# Side-chain swaps in a minibinder for a short-chain dehydrogenase

The target was a short-chain dehydrogenase from a Rhodospirillaceae bacterium.

Target sequence: MDDRVLVTGGSRNIGRGICERLQSDGIQVIQLDCLKPENPDSAEFIEVDLSDRVATSKVLSEITSNYLITRVVNNVGISVVAKVEEASLDDFDRVLRLNTEVALQCVQALVPQMKEVGFGRIVNIASRAIVGIPELSVYAASKSAVVGLMKTWAMELAGYGITSNAVAPGPIDTDMLRGAYTPEVYDQTRLGVPVGRFGNPADIANAVSFLLDERSSFVNGQVLHVCGGMSIGRAG

Starting minibinder: MSRNFDPEETAALGEEAREVLGEHGLTFVLMAEEDSPDPPFLFEIFDADGRRQAVLTASALEEELERLRS

Here is the predicted structure of the unmutated complex.
Amino acid sequence: MDDRVLVTGGSRNIGRGICERLQSDGIQVIQLDCLKPENPDSAEFIEVDLSDRVATSKVLSEITSNYLITRVVNNVGISVVAKVEEASLDDFDRVLRLNTEVALQCVQALVPQMKEVGFGRIVNIASRAIVGIPELSVYAASKSAVVGLMKTWAMELAGYGITSNAVAPGPIDTDMLRGAYTPEVYDQTRLGVPVGRFGNPADIANAVSFLLDERSSFVNGQVLHVCGGMSIGRAG
Amino acid sequence: MSRNFDPEETAALGEEAREVLGEHGLTFVLMAEEDSPDPPFLFEIFDADGRRQAVLTASALEEELERLRS
């Protein structure tokens, strides 16, 4: 049975960068997304609506029947913006399903194989929103839950050679973010990052690759900020 | 009403923010949540000593700038 890494939300942005890095390292990747990939060669793409529990369960059953999957990157997510008094309870359900419940469902499907082999790697993509940002009640709740799941799995699964960690990205240079800058705001932001530059999807992928490595067995239950120093301060 | 700003709206807000916050000895960096297909833009606001004072969405910052001008 061939070994694969599972990535959710692998078609765009950070997820695409993760898939590309793993493939360039000679690692076979299956990625799940509802969006067609920007780079179809970077991973085996399976189109699925991850908001649908039954469709997700069927895909997970099929891939675990055909492949050994001992490593997973939980990256799929969505966000909503609303003041607390205006936050939609339907949005709460939808955001929690994609950001949190999908991760749990994937790990539930994969842990039996990880335990049987005595090896596993779980990496969740976290968020800065867990520090408390106005208008992000639903999103922050979902991402805080992902950290809670990650830490619980780190403790519960450690005896089986399974580690569970999270990566919290800082400012990443993307086409969307470039469109939001004037030259002055761009320079102000870039110079505000302690390392003197924006990150890119490859910077995040490098950290994910490190956490997935067999040699990273002593890194467990950690939130790794990949942010050029922004998580602790601003460059003067 | 809270909402996501598009990149063009965010650029215009950023220029206003540079002026208004600058008058109050504040500066900012602009980023986005990259794990979302339609991410909110976030403004991290710092004082002159480099201490983070707030992290706001674009719509929350727009309200704060209105308050500061009034």
């Amino acid at each position: 049975m061939d070994d694969r890494v599972l990535v959710t939300g692998g078609s765009r942005n950070i997820g695409r960068g993760i898939c590309e890095r793993l493939q360039s390292d000679g690692i076979q990747v299956i990625q799940l997304d509802c969006l067609k990939p920007e780079n179809p060669d970077s991973a085996e793409f399976i189109e699925v609506d991850l908001s649908d529990r039954v469709a997700t369960s069927k895909v997970l059953s099929e891939i675990t029947s055909n492949y050994l999957i001992t490593r997973v990157v939980n990256n799929v997510g969505i966000s909503v913006v609303a003041k607390v008094e205006e936050a939609s309870l339907d949005d709460f359900d939808r955001v929690l399903r994609l950001n949190t419940e999908v991760a749990l469902q994937c790990v539930q499907a994969l842990v039996p194989q990880m335990k049987e082999v005595g090896f596993g790697r779980i990496v969740n993509i976290a968020s800065r929103a867990i520090v408390g940002i106005p208008e992000l009640s639903v999103y922050a709740a979902s991402k805080s839950a992902v950290v809670g799941l990650m830490k619980t799995w780190a403790m519960e699964l450690a005896g089986y050679g399974i580690t569970s960690n999270a990566v919290a990205p800082g400012p990443i240079d993307t086409d969307m973010l470039r469109g939001a800058y004037t030259p002055e705001v761009y320079d102000q932001t870039r110079l505000g990052v302690p390392v003197g530059r924006f990150g890119n999807p490859a910077d995040i992928a490098n950290a994910v690759s490190f956490l997935l490595d067999e040699r990273s067995s002593f890194v467990n239950g950690q939130v790794l900020h990949v942010c050029g120093g922004m998580s602790i301060g601003r460059a003067g | 009403m809270s909402r996501n700003f598009d990149p063009e709206e965010t650029a215009a807000l950023g220029e206003e923010a540079r002026e208004v916050l600058g008058e109050h000895g504040l500066t900012f960096v602009l980023m986005a949540e990259e794990d979302s297909p339609d991410p909110p833009f976030l403004f991290e606001i710092f004082d002159a000593d480099g201490r983070r004072q707030a992290v706001l969405t674009a719509s929350a910052l727009e309200e704060e700038l209105e308050r500061l001008r009034s």

All structures and effects on binding were computed predictions, not measurements.

## 1. A11L, L30I and R52E

In the predictions, A11L, L30I and R52E seemed to diminish affinity, and the starting design remained the running best. In the binder's first helix, L11 extended alanine's contact with target A180 to Y181 and T182, while nearby binder E15 lost its hydrogen bond to target T182. In the first strand, I30 lost leucine's packing on target A180 and its backbone hydrogen bond to T189. Loop residue E52 turned a like-charge approach to target R128 into a salt bridge, which apparently could not offset the losses.

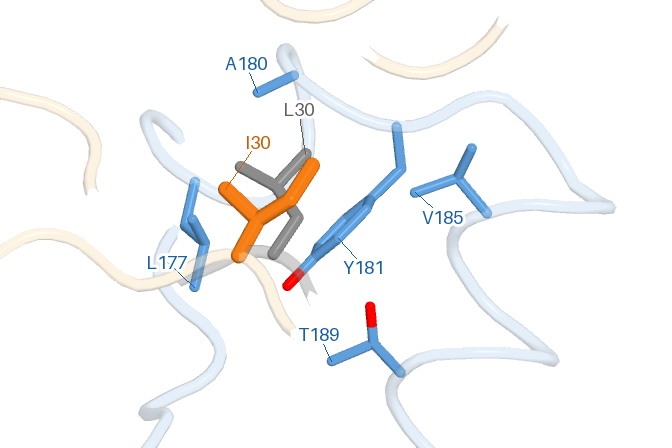
L30I near target A180, Y181, V185 and T189, with the old side chain gray, the new one orange and target residues blue. These views use one predicted model apiece and draw its polar contacts as dashes; the discussion ignores those that don't recur across predictions.

## 2. P7I, T10W and E15L

The predicted effect of P7I, T10W and E15L on binding, judged against the running best, was a large reduction, and the swaps were dropped. All lay in the binder's first helix, where P7 and T10 had rested on target A180 and E15 had hydrogen-bonded to target T182. Tryptophan may have been too bulky, and leucine cannot make that bond, but the complex was too uncertain to show a cause.

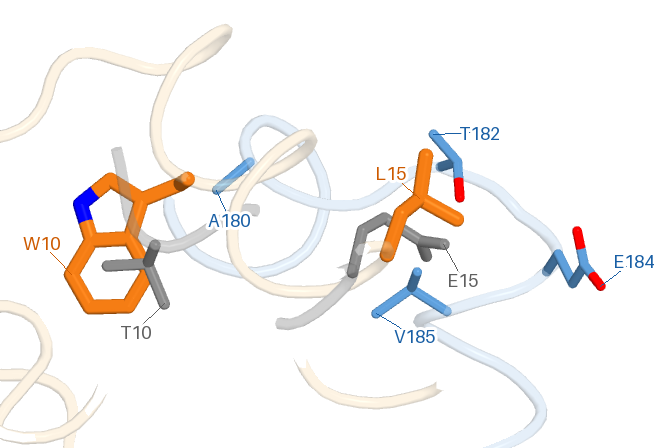
E15L and T10W with target A180, T182, E184 and V185.

## 3. E15N, P40Q and T57V

The E15N, P40Q and T57V variant was predicted to keep about the affinity of the running best, and did not replace it. Binder N15 preserved the hydrogen bond to target T182 without placing a negative charge near E184. In the second strand, Q40 hydrogen-bonded to target S79 and packed on L136 instead of V81. In the third, V57 still packed on target V81 and L136 but lacked the hydroxyl that had bonded to E135. Gains and losses may have cancelled.

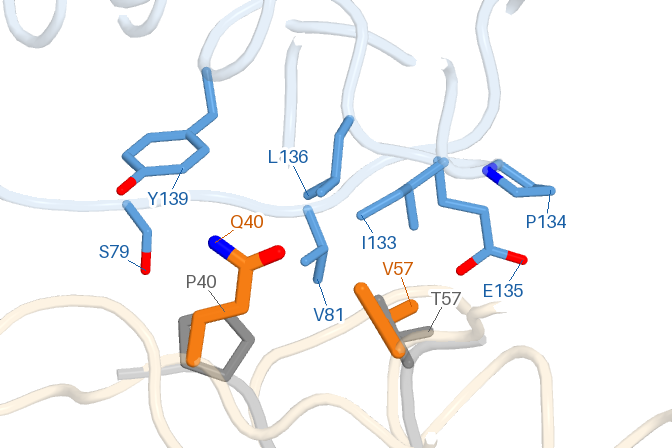
T57V and P40Q with target S79, V81, E135 and L136.

## 4. R18L and E34G

With R18L and E34G, the binder was expected to bind more tightly, and this design became the running best. In the first helix, L18 kept arginine's packing on target E184 and V185 and added Q188, against which binder T27 and F28 now also settled. Leucine plausibly suited a patch offering valine and the aliphatic stems of polar side chains. In a loop, G34 gave up glutamate's contacts with target I14 and I172 and only grazed Y139. Removing an acid from beside nonpolar residues may also have helped, but neither swap was tested alone.

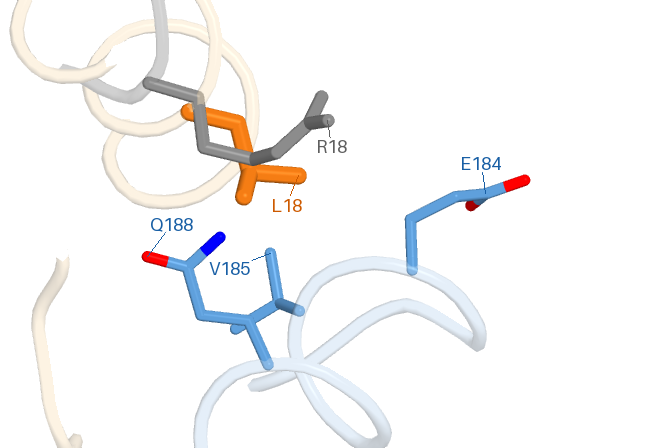
R18L with target E184, V185 and Q188.

## 5. F28S and D49Y

The F28S and D49Y variant was modelled as a worse binder than the running best and was set aside. In the binder's first strand, S28 kept the backbone hydrogen bond to target Q188 and added another through its side chain, but lost the ring's packing on V185 and Q188. Loop residue 49 went from brushing target R234 to having no lasting contact. The polar bond was probably a poor exchange for buried nonpolar surface.

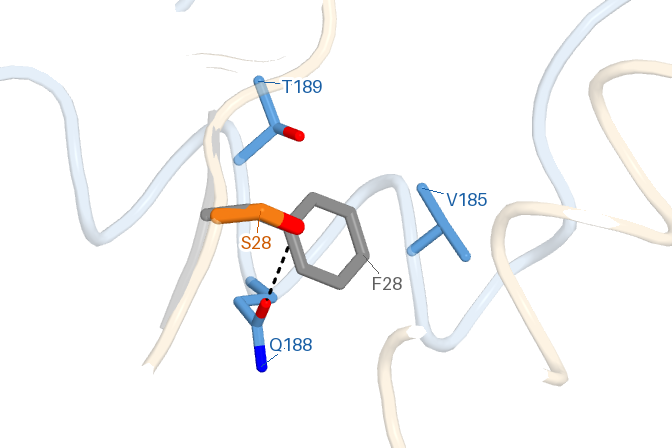
F28S with target V185, Q188 and T189.

## 6. R3D, A11V and F28V

Under R3D, A11V and F28V, predicted affinity fell sharply, and the running best stood. No reliable binding arrangement emerged. Binder R3, in the opening loop, had only skimmed target V81, whereas A11 had lain close enough to target A180 for their backbones to hydrogen-bond. A branched valine might have crowded that spot, and V28 offered less surface than phenylalanine for target V185 and Q188.

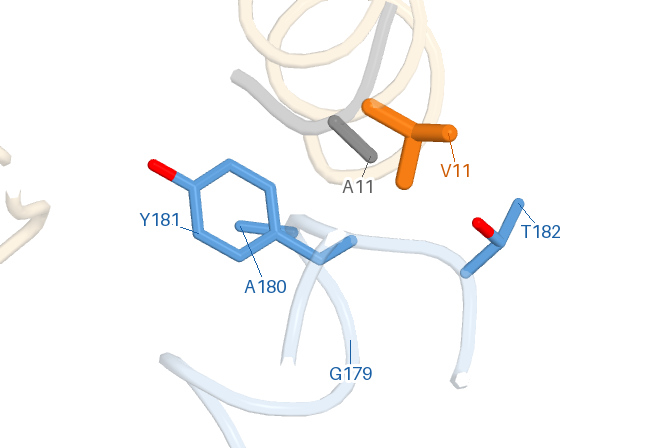
A11V with target G179, A180, Y181 and T182.

## 7. M31K, E33D and E63Q

M31K, E33D and E63Q seemed to weaken the computed binding and were not kept. In the binder's first strand, K31 stayed on target P171 and hydrogen-bonded to the P169 backbone, but left G170. The shorter D33 still bonded to target S127 and Y139 but no longer packed on the tyrosine. In the second helix, Q63 removed a like-charge approach to target E135 but also the salt bridge with K83. Lost packing, lost charge pairing or both could have been responsible.

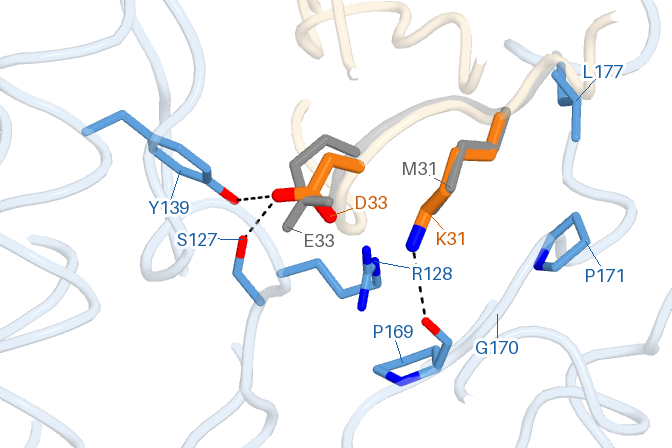
M31K and E33D with target S127, Y139, P169, G170 and P171.

## 8. L30F and S59E

Judged against the running best, the predicted effect of L30F and S59E was a steep loss of binding, and both were discarded. Binder F30 retained the backbone hydrogen bond to target T189 but shifted its packing from L177 to V185. In the second helix, S59 had hydrogen-bonded to target E135, whereas E59 found no stable partner, perhaps because the acids repelled. Binder S2 also lost its hold on target A82, K83 and E135, suggesting a wider disturbance there.

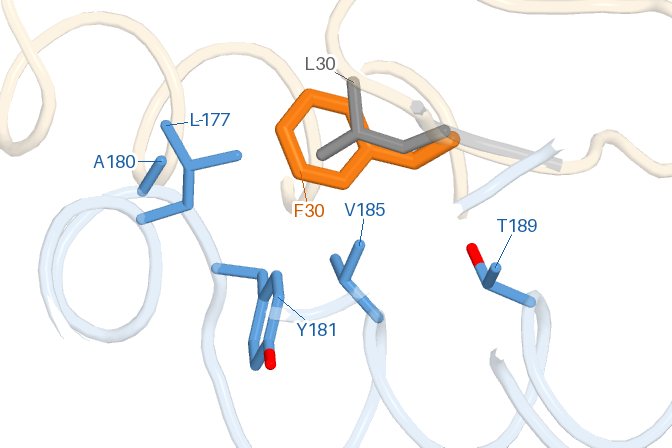
L30F with target L177, A180, Y181, V185 and T189.

## 9. F28M, E44Y and R51K

The F28M, E44Y and R51K variant was predicted to lose much affinity and was not carried forward. Binder M28 covered target V185 but no longer packed on Q188. In the second strand, Y44 reduced the salt bridge with target R128 to a hydrogen bond, probably a weaker way to engage arginine. Loop residue 51 lost a marginal contact with target R234.

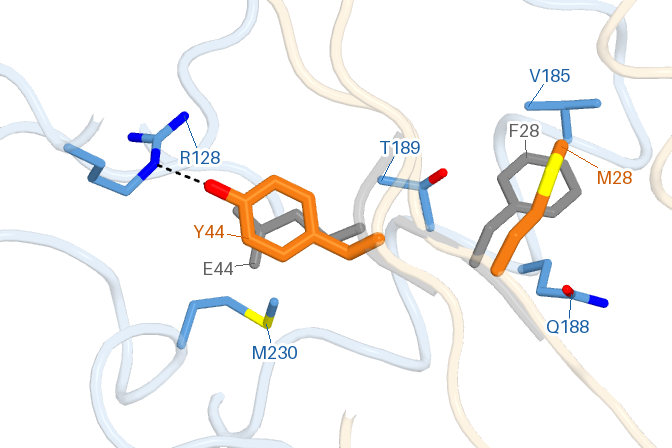
F28M and E44Y with target R128, V185 and Q188.

## 10. T27D, E33S and S36Y

With T27D, E33S and S36Y, the binder was expected to bind far less tightly, leaving the running best unchanged. In the first strand, D27 traded packing on target Q188 for a salt bridge with R234, and S33 still bonded to target S127 and Y139 but lost packing on the ring. In the following loop, Y36 lay on target G9 rather than I78, and binder D35 lost its hydrogen bonds to target N75 and the G15 backbone. The bulky tyrosine may have displaced this loop.

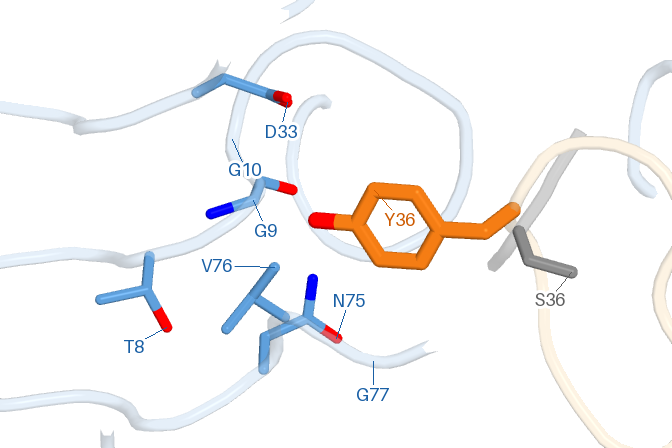
S36Y with target G9, N75, V76 and G77.

## 11. S2M and E44W

The S2M and E44W variant was, by prediction, a worse binder than the running best, and was dropped. Binder S2 had packed on target V81 and A82 and hydrogen-bonded to E135 and the K83 backbone; M2, lacking a hydroxyl, made no persistent contact. Binder W44 packed on target R128 and M230 but could not form a salt bridge. As with tyrosine, a ring seemed an inadequate substitute for the acid, though the loss at S2 may have mattered as much.

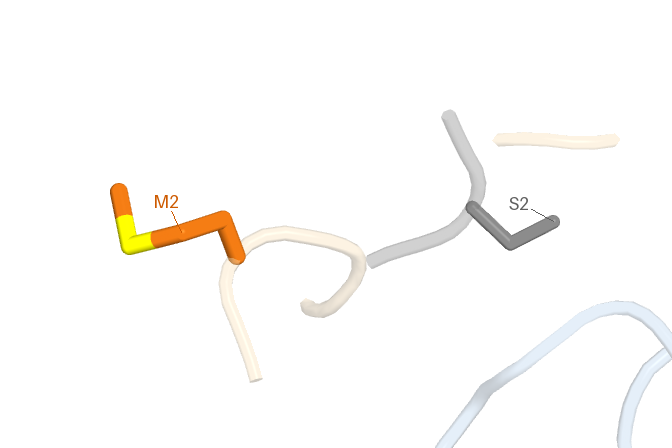
S2M, with the old binder laid onto the new pose and no target residue close enough to be drawn.

## 12. P40A, V55I and E62A

Under P40A, V55I and E62A, predicted affinity went up, and this design became the running best. Binder A40 gave up proline's packing on target S79, V81 and L136 for a backbone hydrogen bond to S79, possibly enabled by the amide hydrogen that proline lacks. Binder N4 gained hydrogen bonds to the target backbone at S79 and V81. In the third strand, I55 stayed on target I133 with a larger nonpolar side chain. Position 62, in the second helix, made no lasting contact before or after. The gain could not be assigned to one swap.

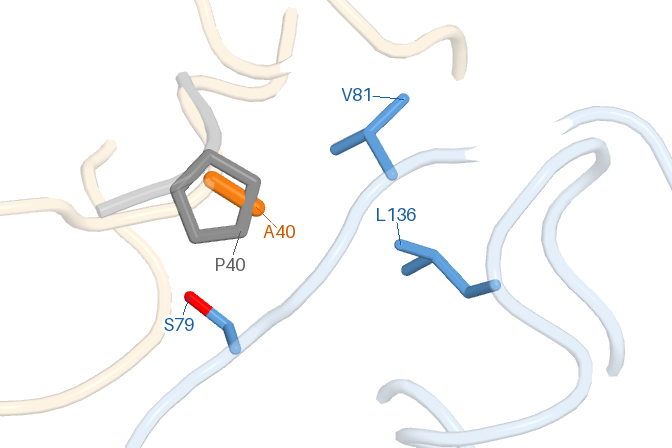
P40A with target S79, V81 and L136.

## 13. L26V, F28K and R51K

L26V, F28K and R51K seemed to diminish predicted affinity greatly and were rejected. In the binder's loops, L26 had been at the edge of target Q188 and R51 had packed on G236. Replacing F28 put a charge where a ring had covered target V185 and Q188. That was a plausible cause, but the model could not place the binder with confidence.

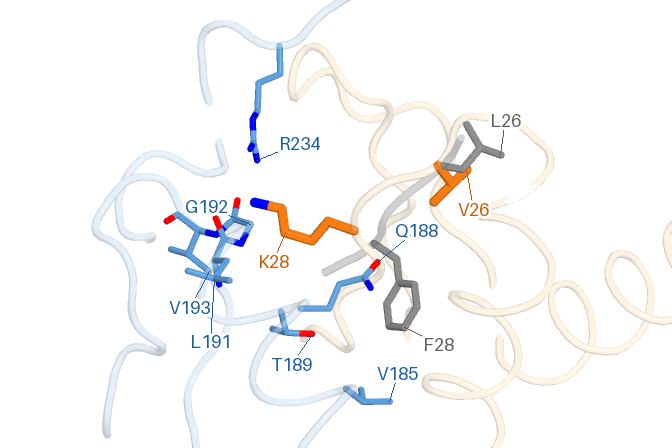
F28K and L26V with target V185, Q188 and T189, the variant laid onto the earlier design's pose.

## 14. N4R, T27S and F41H

The computed effect of N4R, T27S and F41H was a large reduction in binding, so the running best was retained. Binder R4 kept the hydrogen bond to the target backbone at S79 but not at V81, and S27 nearly lost touch with target Q188. In the second strand, F41 had spanned target M176, L177 and A180, whereas H41 reached only A180. The smaller, more polar ring probably suited this hydrophobic patch poorly.

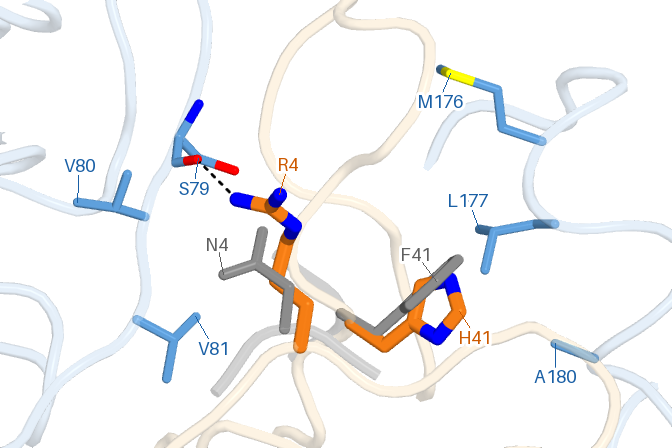
N4R and F41H with target S79, V81, M176, L177 and A180.

## 15. E15Q, E33R and S59V

The E15Q, E33R and S59V variant was predicted to suffer a large loss of affinity and was not adopted. No dependable pose was available to explain why. Binder Q15 could in principle still bond to target T182, and S59 had by now only grazed target V81 and E135. The likeliest culprit was E33R, which put a longer, positive side chain where glutamate had bonded to target S127 and Y139.

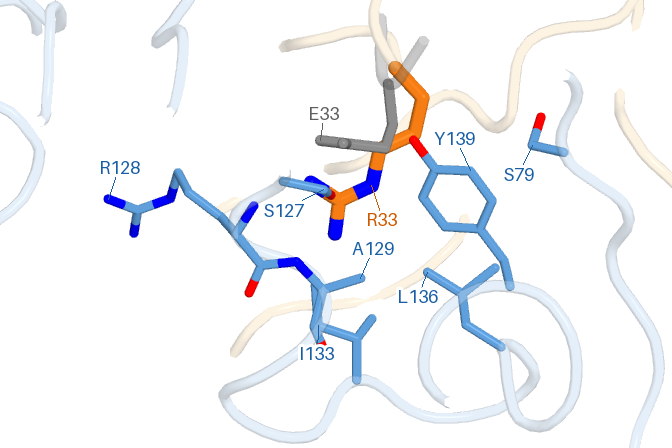
E33R with target S79, S127, R128 and Y139.

## 16. M1N, L30Q and S36F

With M1N, L30Q and S36F, the binder was expected to bind much less tightly, and the swaps were dropped. The binder's first residue remained marginal to target E86. Binder Q30 kept its contacts with target L177 and T189 but exchanged packing on A180 for a hydrogen bond to its backbone. Binder F36 left target I78 for L35, while binder D35 lost its bond to the target I14 backbone. A polar group on a nonpolar surface and a ring in the loop may each have been costly.

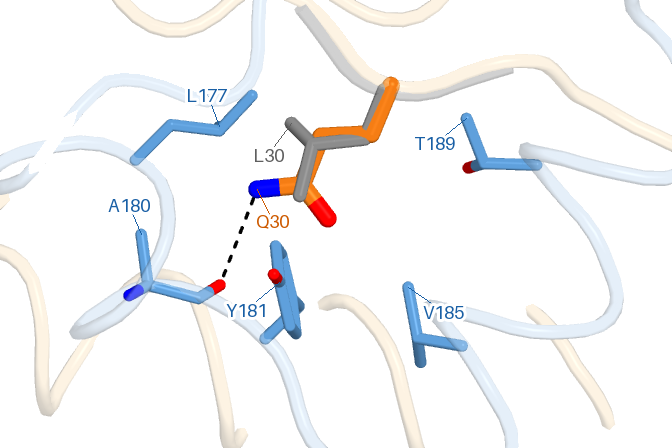
L30Q with target L177, A180, Y181 and T189.

## What the predictions favored

The best design was design 12, carrying R18L, E34G, P40A, V55I and E62A. It was predicted to bind far better than the start, with a confidently modelled interface.

Final sequence: MSRNFDPEETAALGEEALEVLGEHGLTFVLMAEGDSPDPAFLFEIFDADGRRQAILTASALAEELERLRS

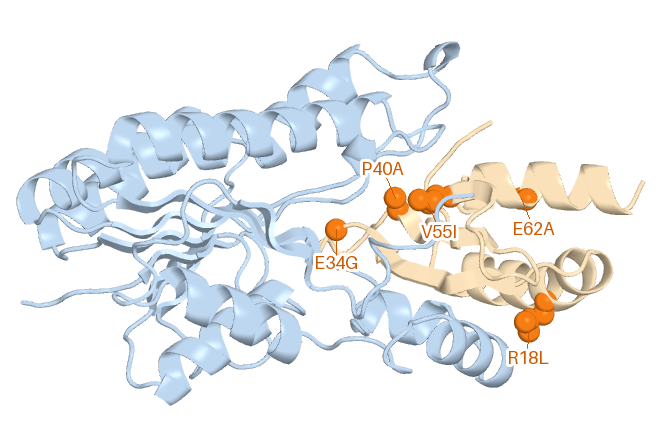
The final complex, target pale blue and binder pale orange, with side chains that differ from the start as orange spheres.

Because swaps always came in groups, preferences at single positions remained inferences. The predictions favored nonpolar cover for the target surface from M176 to T189: binder F41 and L30 on L177 and A180, and L18 and F28 on V185 and Q188, with the backbones of F28 and L30 hydrogen-bonded to the target. They also favored a small residue at binder position 11, glycine at 34, alanine at 40 beside target S79, and a branched nonpolar residue at 55 on target I133.

The favored polar anchors were binder E33 on target S127 and Y139, E44 on target R128, and S2, N4 and D35 in the loops. Position 15 seemed to accept glutamate or asparagine as a partner for target T182.

The predictions argued against replacing binder F28, L30, E33 or F41, enlarging A11, and putting rings at 36 or 44. New hydrogen bonds and salt bridges often failed to rescue designs that had surrendered close packing.